The binder covers a surface of an SMI1/KNR4 family protein from Enterobacteriaceae formed by the last helix in the sequence, the short tail after it, and neighbouring strands and loops. This surface mixes acidic and nonpolar side chains. The binder is a 115-residue nanobody with three variable loops, CDR1 to CDR3.

Target sequence: MDKLDLINAFKKLNIPENTYSIDEVNNETLCLIMENGKWIVFYSEKGGRTDPEYFDDEESACKAFLYEVQDMLNHL

Starting nanobody: QLQLVESGGGLVQAGGSMRLSCAASRNDHIRVMGWHRQAPGKQRELVAKIVAGYPEYADSVKGRFTISRDNTKNTVYLQMNSLKVEDTAVYYCAAYDGFTREYYWGQGTQVTVSS

This is the structural model for those sequences.
């Protein structure tokens, strides 16, 4: 799974685009970026990064990101 | 510990409007905030929640209620318009801490809609 596959999965699942960010850091979203040779998944809030997870490759990062966005939407 | 304090409840005539507020004592790791309500003799039900700026509503309040979250992310609001007698309930603020995986609840605020 690469980023294009991830975006297509979000469209197919009707995931609201304003809940996540890919290759950018928008406040109040789950973010997927690549920095310093590592893929990073985290939640952006108050100008900071919370609960960061690091991945060595795009496929594992995209799979984790798909899971985390769906999980976030299923609470309360 | 996370504390949630609701305000803004009270008595309102049917067709009227009311705005509820919920102040959180912190908001780090608080990815989901929302409102539940419990009418007399009924089970507590979800009214609205906001996840990463995305609102979700119960069918019974769609088009009438609006949830929003403050830019500082310490406060969530529920704007209630076109209120009906059946909206009468205790409204509870709720939050989910994504780090500890724990839910937090406020003490509730009474909303009474008179005909």
């Amino acid at each position: 799974m690469d980023k294009l596959d991830l975006i297509n999965a979000f469209k197919k699942l009707n995931i609201p685009e304003n809940t996540y960010s890919i290759d950018e850091v928008n406040n109040e979203t789950l973010c997927l970026i690549m920095e310093n040779g590592k893929w990073i998944v985290f939640y952006s809030e108050k100008g900071g990064r919370t609960d960061p997870e690091y991945f060595d490759d795009e496929e594992s990062a995209c799979k984790a990101f798909l899971y985390e966005v769906q999980d976030m939407l299923n609470h309360l | 510990q996370l504390q949630l304090v609701e305000s803004g409840g009270g008595l309102v005539q049917a067709g009227g409007s009311m705005r509820l507020s919920c102040a959180a004592s912190r908001n780090d790791h608080i990815r989901v905030m929302g409102w539940h309500r419990q009418a007399p003799g009924k089970q507590r039900e979800l009214v609205a929640k906001i996840v990463a700026g995305y609102p979700e509503y119960a069918d019974s309040v769609k088009g009438r209620f609006t949830i929003s979250r403050d830019n500082t992310k310490n406060t969530v609001y529920l704007q209630m318009n076109s209120l009906k007698v059946e909206d009468t309930a205790v409204y509870y603020c709720a939050a989910y801490d994504g780090f500890t995986r724990e839910y937090y609840w406020g003490q509730g605020t009474q909303v009474t809609v008179s005909s």

Residues are numbered sequentially along each chain, not by an antibody scheme. All structures and binding effects are computed predictions, not experimental measurements. Each round mutates the baseline, the best design so far, which is initially the starting nanobody.

## Round 1: G53P/Y54N

The binder with G53P/Y54N in CDR2 is predicted to be comparable to the baseline. The starting nanobody cannot be placed reliably on the target, so its contacts are unknown. In the variant, P53 rests against target N18, while N54 meets target P16 and hydrogen-bonds to target N18 and T19. These contacts bring no clear advantage, and neither mutation is kept.

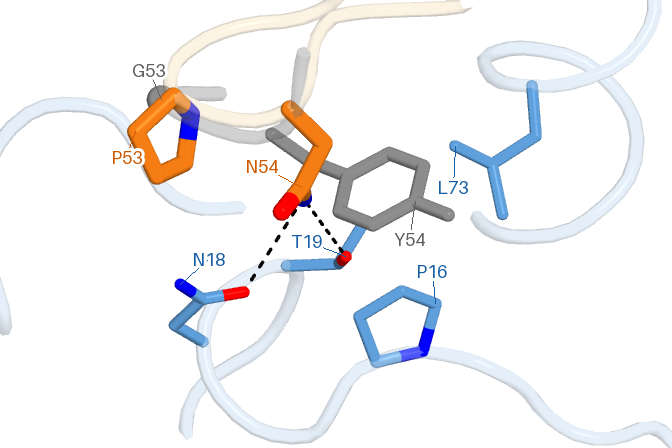
G53P/Y54N beside target P16, N18, T19 and L73, with old side chains in gray, new ones in orange and target residues in blue. In every panel, a dashed line is a polar contact in that particular model; a bond that most other predictions lack is treated as absent in the text.

## Round 2: R31N/K49S

The R31N/K49S variant is modelled to bind more weakly than the baseline. Neither design has a dependable pose, though removing positive charges from CDR1 and CDR2 may reduce attraction to the acidic surface.

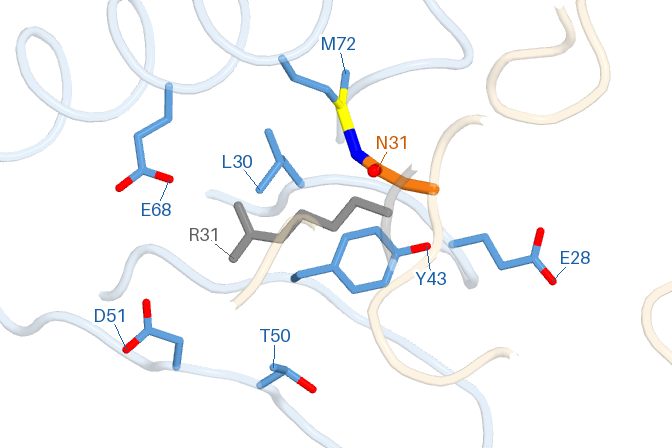
R31N near target Y43, D51, E68 and M72.

## Round 3: M33V/V51K

M33V/V51K weakens predicted binding. It shortens a nonpolar CDR1 side chain and adds a charge to CDR2. The placement remains uncertain, and either change could be responsible.

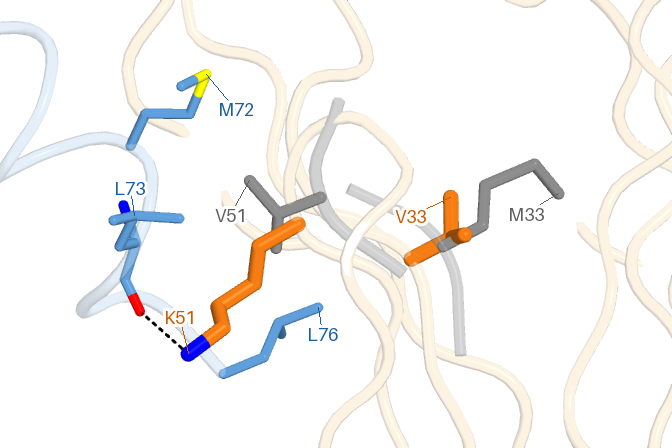
M33V/V51K near target M72, L73 and L76.

## Round 4: V51D/A94K

According to the model, V51D/A94K decreases binding. Small nonpolar residues in CDR2 and CDR3 become charged and would be costly to bury, but no reliable contacts confirm this explanation.

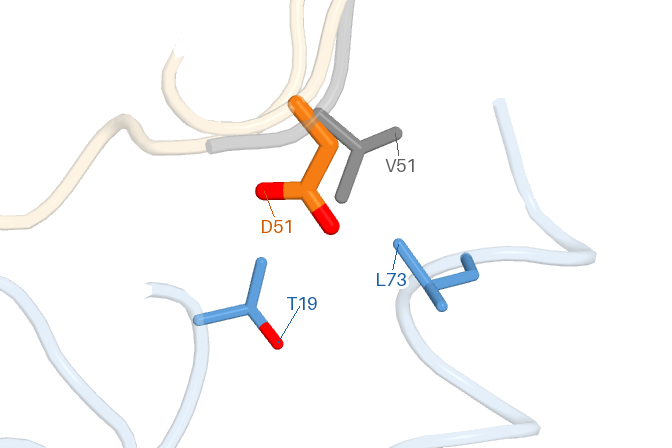
V51D near target T19 and L73, with the old binder superimposed on the new pose.

## Round 5: V51I

With V51I, the binder is expected to bind about as well as the baseline. The new CDR2 isoleucine lies against target M72 and L73, suggesting that this nonpolar patch accepts an extra carbon without rewarding it. Valine stays.

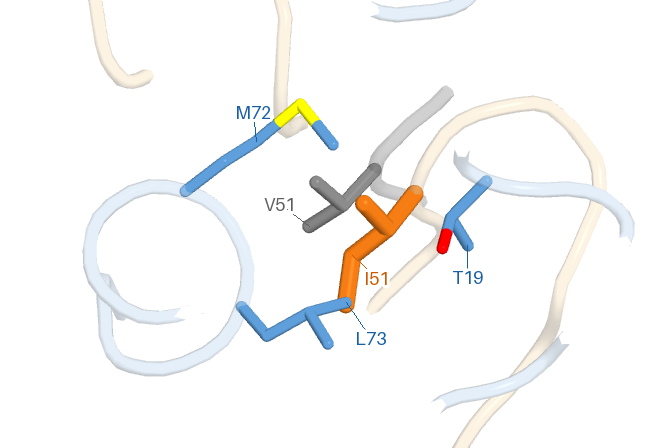
V51I beside target T19, M72 and L73.

## Round 6: V51W/Y96T

Relative to the baseline, V51W/Y96T is computed to bind less tightly. Tryptophan may be too bulky in CDR2, or CDR3 may miss its aromatic ring; the uncertain pose cannot distinguish these possibilities.

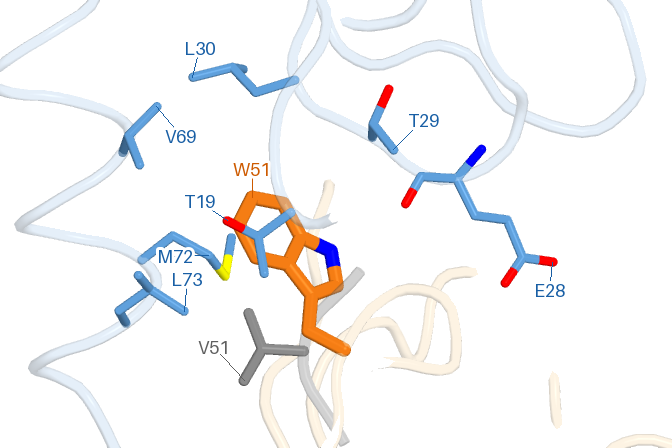
V51W among target T19, L30, M72 and L73.

## Round 7: A94Y

A94Y lowers predicted affinity. No trustworthy contacts are available, but this result and the earlier A94K combination suggest limited room at the base of CDR3.

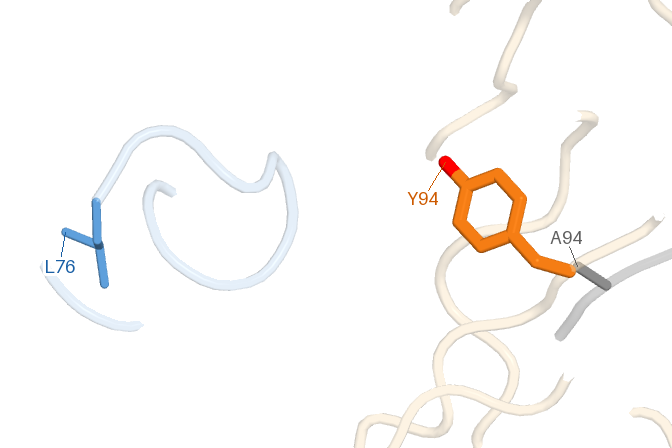
A94Y beside target L76.

## Round 8: N27Q/V32H

In the model, N27Q/V32H reduces binding. Both CDR1 side chains grow, and position 32 becomes more polar. Without a settled pose, the loss is unexplained. The starting nanobody remains the baseline.

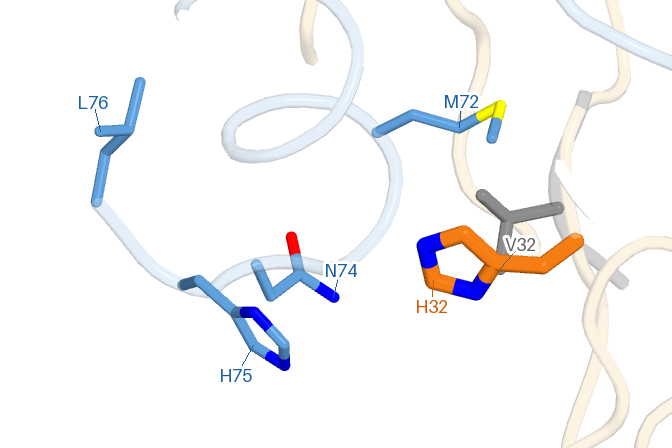
V32H near target M72, N74, H75 and L76.

## Round 9: Y54A/F99R

The binder with Y54A/F99R is predicted to be stronger and becomes the baseline. It now adopts a credible pose, with A54 in CDR2 against target P16 and R99 in CDR3 just reaching target D51. Less bulk beside the proline and a positive charge near the aspartate could each help, but their effects are not separated.

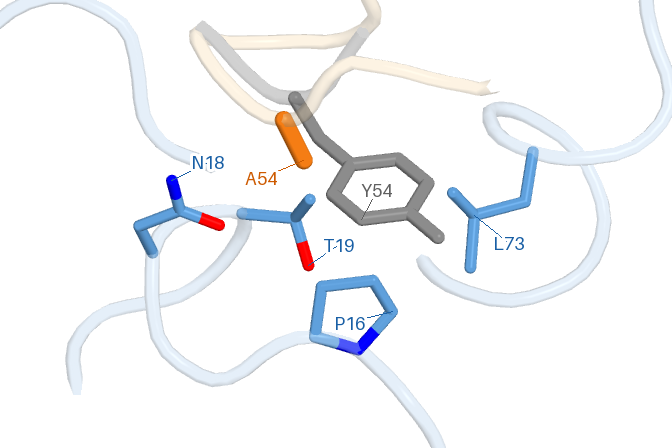
Y54A near target P16, N18, T19 and L73.

## Round 10: Y103F

The Y103F variant is modelled to bind more weakly than the baseline. Y103 in CDR3 hydrogen-bonds to target H75 and lies against target H75 and L76. Removing its hydroxyl leaves the pose uncertain, suggesting that an aromatic ring here benefits from that polar anchor.

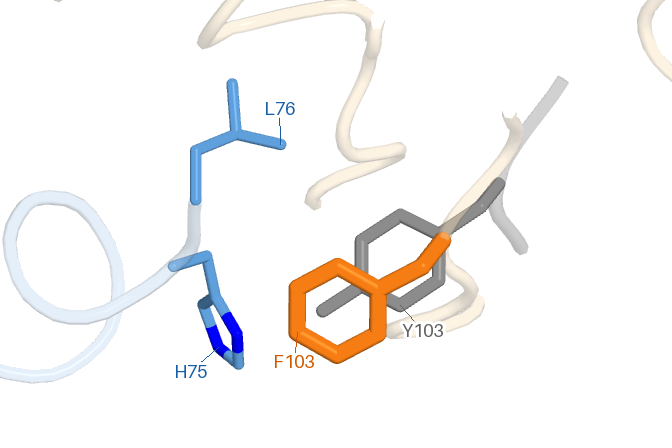
Y103F beside target H75 and L76.

## Round 11: R31Y/Y96S

R31Y/Y96S greatly weakens predicted binding. In the baseline, R31 in CDR1 lies against target Y43 and M72 and forms a salt bridge with target D51, while Y96 in CDR3 contacts and hydrogen-bonds to target H75. The variant has no reliable placement, plausibly because tyrosine lacks the charge and serine the reach of the residues they replace.

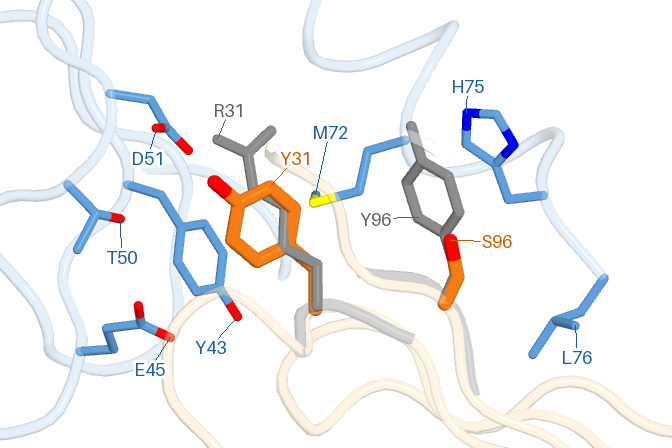
R31Y/Y96S superimposed on the earlier design's pose, near target Y43, D51, M72 and H75.

## Round 12: G53S

According to the model, G53S greatly increases binding, and it is carried forward. G53 in CDR2 makes a backbone hydrogen bond to target N18. Serine keeps this bond, nestles against that asparagine and hydrogen-bonds to the backbone of target E28 through both its own backbone and its hydroxyl. A small polar side chain thus appears to fasten the loop to a target strand.

Elsewhere, binder H29 gains a hydrogen bond to target D51, binder K73 a salt bridge with target E45, and binder Y96 contact with target L76.

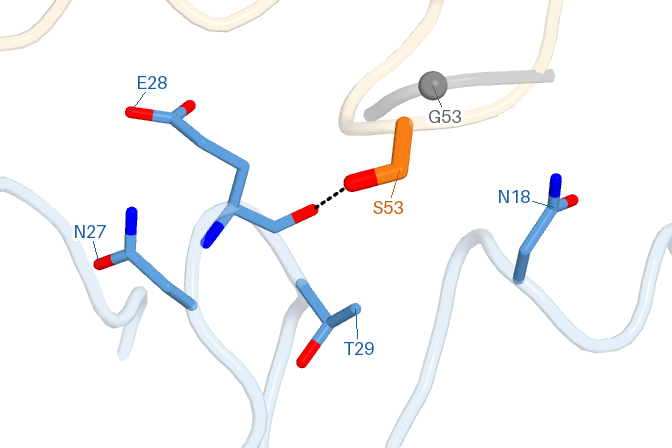
G53S among target N18, N27, E28 and T29.

## Round 13: V51T/R101K

With V51T/R101K, the binder is expected to be far weaker than the baseline. V51 sits against target M72 and L73, whereas the similarly sized but polar threonine only grazes them and target T19. In CDR3, the salt bridge from R101 to target E68 gives way to one from K101 to target D51, and binder H29 loses its hydrogen bond to that aspartate. Looser packing and rearranged charge pairs may both contribute.

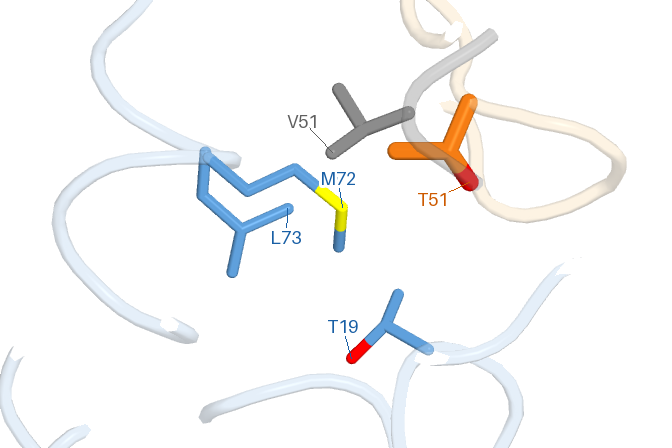
V51T beside target T19, M72 and L73.

## Round 14: N27W/R31L

The N27W/R31L variant is computed to bind far less tightly than the baseline. These CDR1 mutations remove the side chains that hydrogen-bond to target K46 and pair with target D51, respectively, and the pose becomes unreliable. Every replacement of R31 so far accompanies a loss, suggesting that its charge matters, although none is tested alone.

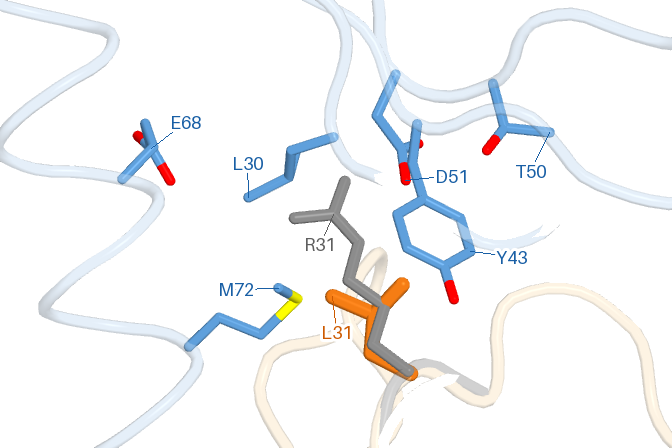
R31L superimposed on the earlier design's pose, near target Y43, D51, E68 and M72.

## Round 15: N27W/Y96Q

N27W/Y96Q sharply lowers predicted affinity. Binder W27 loses the hydrogen bond to target K46 and only brushes target E28 and E45. Q96 retains the interactions with target H75 but not the packing against target L76. In the binder framework, K73 loses salt bridges with target E28 and E45, while R69 and N71 gain bonds to target E28 that apparently do not compensate.

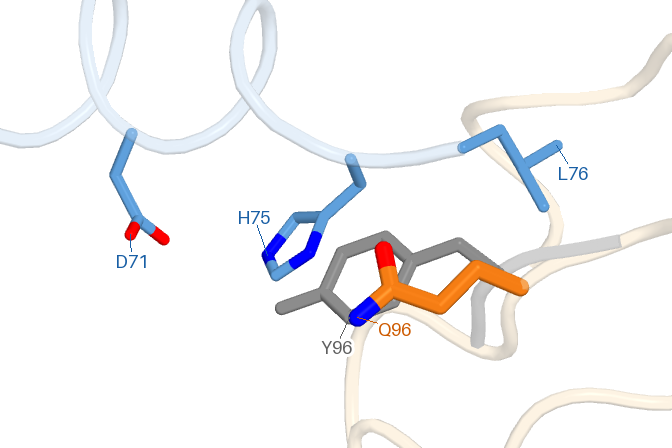
Y96Q beside target D71, H75 and L76.

## Round 16: A95P/R99H

In the model, A95P/R99H greatly decreases binding. In the baseline CDR3, A95 skims target L76 and R99 rests against target D51; the variant cannot be positioned with confidence. Proline may distort the loop, and the shorter, mostly neutral histidine may suit the aspartate less well.

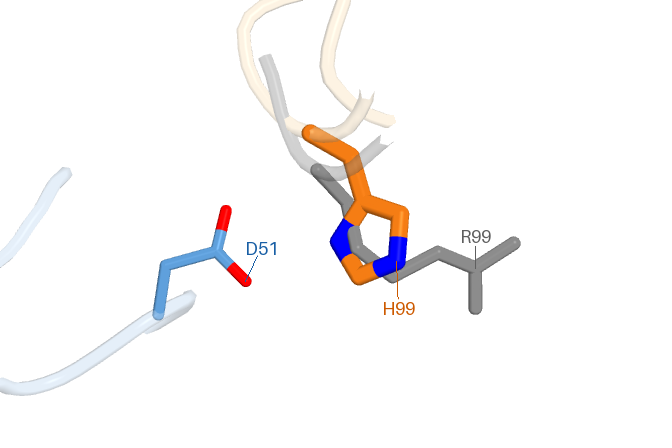
R99H near target D51.

## Round 17: Y96F/Y103V

The binder with Y96F/Y103V is predicted to roughly match the baseline and is not kept. Both hydrogen bonds to target H75 disappear, but F96 still meets that histidine and V103 meets target L76. Binder V32 gains contact with target M72 as A52 loses it, and S53 loses contacts with target N18. The two hydroxyls seem dispensable in this combination, despite the result for Y103F on an earlier baseline.

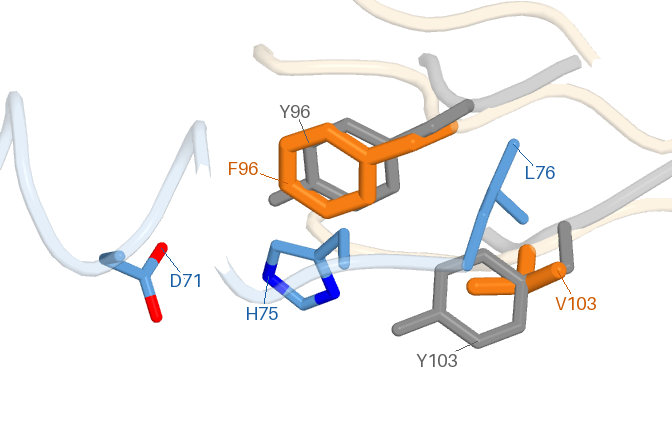
Y96F/Y103V beside target D71, H75 and L76.

## Round 18: A95K/Y103S

The A95K/Y103S variant is modelled to bind more tightly than the baseline, and both mutations are kept. Like the alanine before it, K95 only skims target L76. S103 gives up the hydrogen bond to target H75 and makes marginal contact with target H75 and L76, so local contacts do not explain the gain.

The benefit may be indirect. Binder R31 adds a salt bridge with target E68, and binder V32 and V51 gain contact with target M72 and T19, respectively. Meanwhile, binder H29 loses contact with target T50, and binder K73 with target E28.

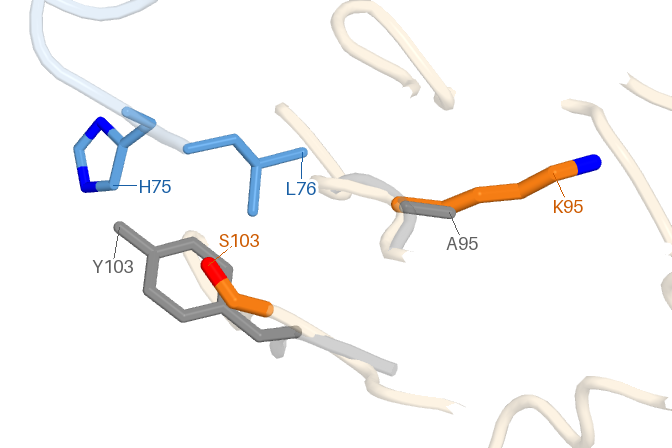
A95K/Y103S beside target H75 and L76.

## The resulting design and its interface

The best design overall carries G53S/Y54A/A95K/F99R/Y103S. It has a confidently modelled interface and is predicted to bind far better than the starting nanobody.

Final sequence: QLQLVESGGGLVQAGGSMRLSCAASRNDHIRVMGWHRQAPGKQRELVAKIVASAPEYADSVKGRFTISRDNTKNTVYLQMNSLKVEDTAVYYCAKYDGRTRESYWGQGTQVTVSS

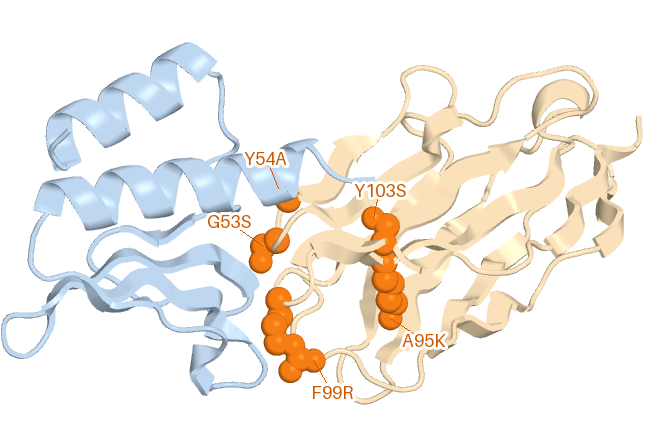
The whole final complex, with the target in pale blue, the binder in pale orange and side chains that differ from the start as orange spheres.

In CDR2, the predictions favor compact side chains. Serine at position 53, bonded to the backbone of target E28, provides the only gain traceable to a single mutation. Alanine fits at 54 beside target P16, and valine or isoleucine at 51 suits target M72 and L73.

Opposite the acidic residues, the predictions favor arginine: binder R31 pairs with target D51 and E68, R101 pairs with target E68 and D71, and R99 lies against target D51. At the target's tail, an aromatic residue at binder position 96 covers target H75. Binder V32, H36, K49, A94, Y96 and W105 surround target L76, with K49 also hydrogen-bonding to the nearby target backbone. Position 103 can be small, at least alongside K95.

The predictions disfavor tyrosine at binder position 94 and phenylalanine at 103, each tested alone. Paired mutations suggest, less firmly, avoiding polar, charged or very bulky residues at 51, proline at 95, nonaromatic polar residues at 96, and replacement of K49 or the arginines at 31, 99 and 101.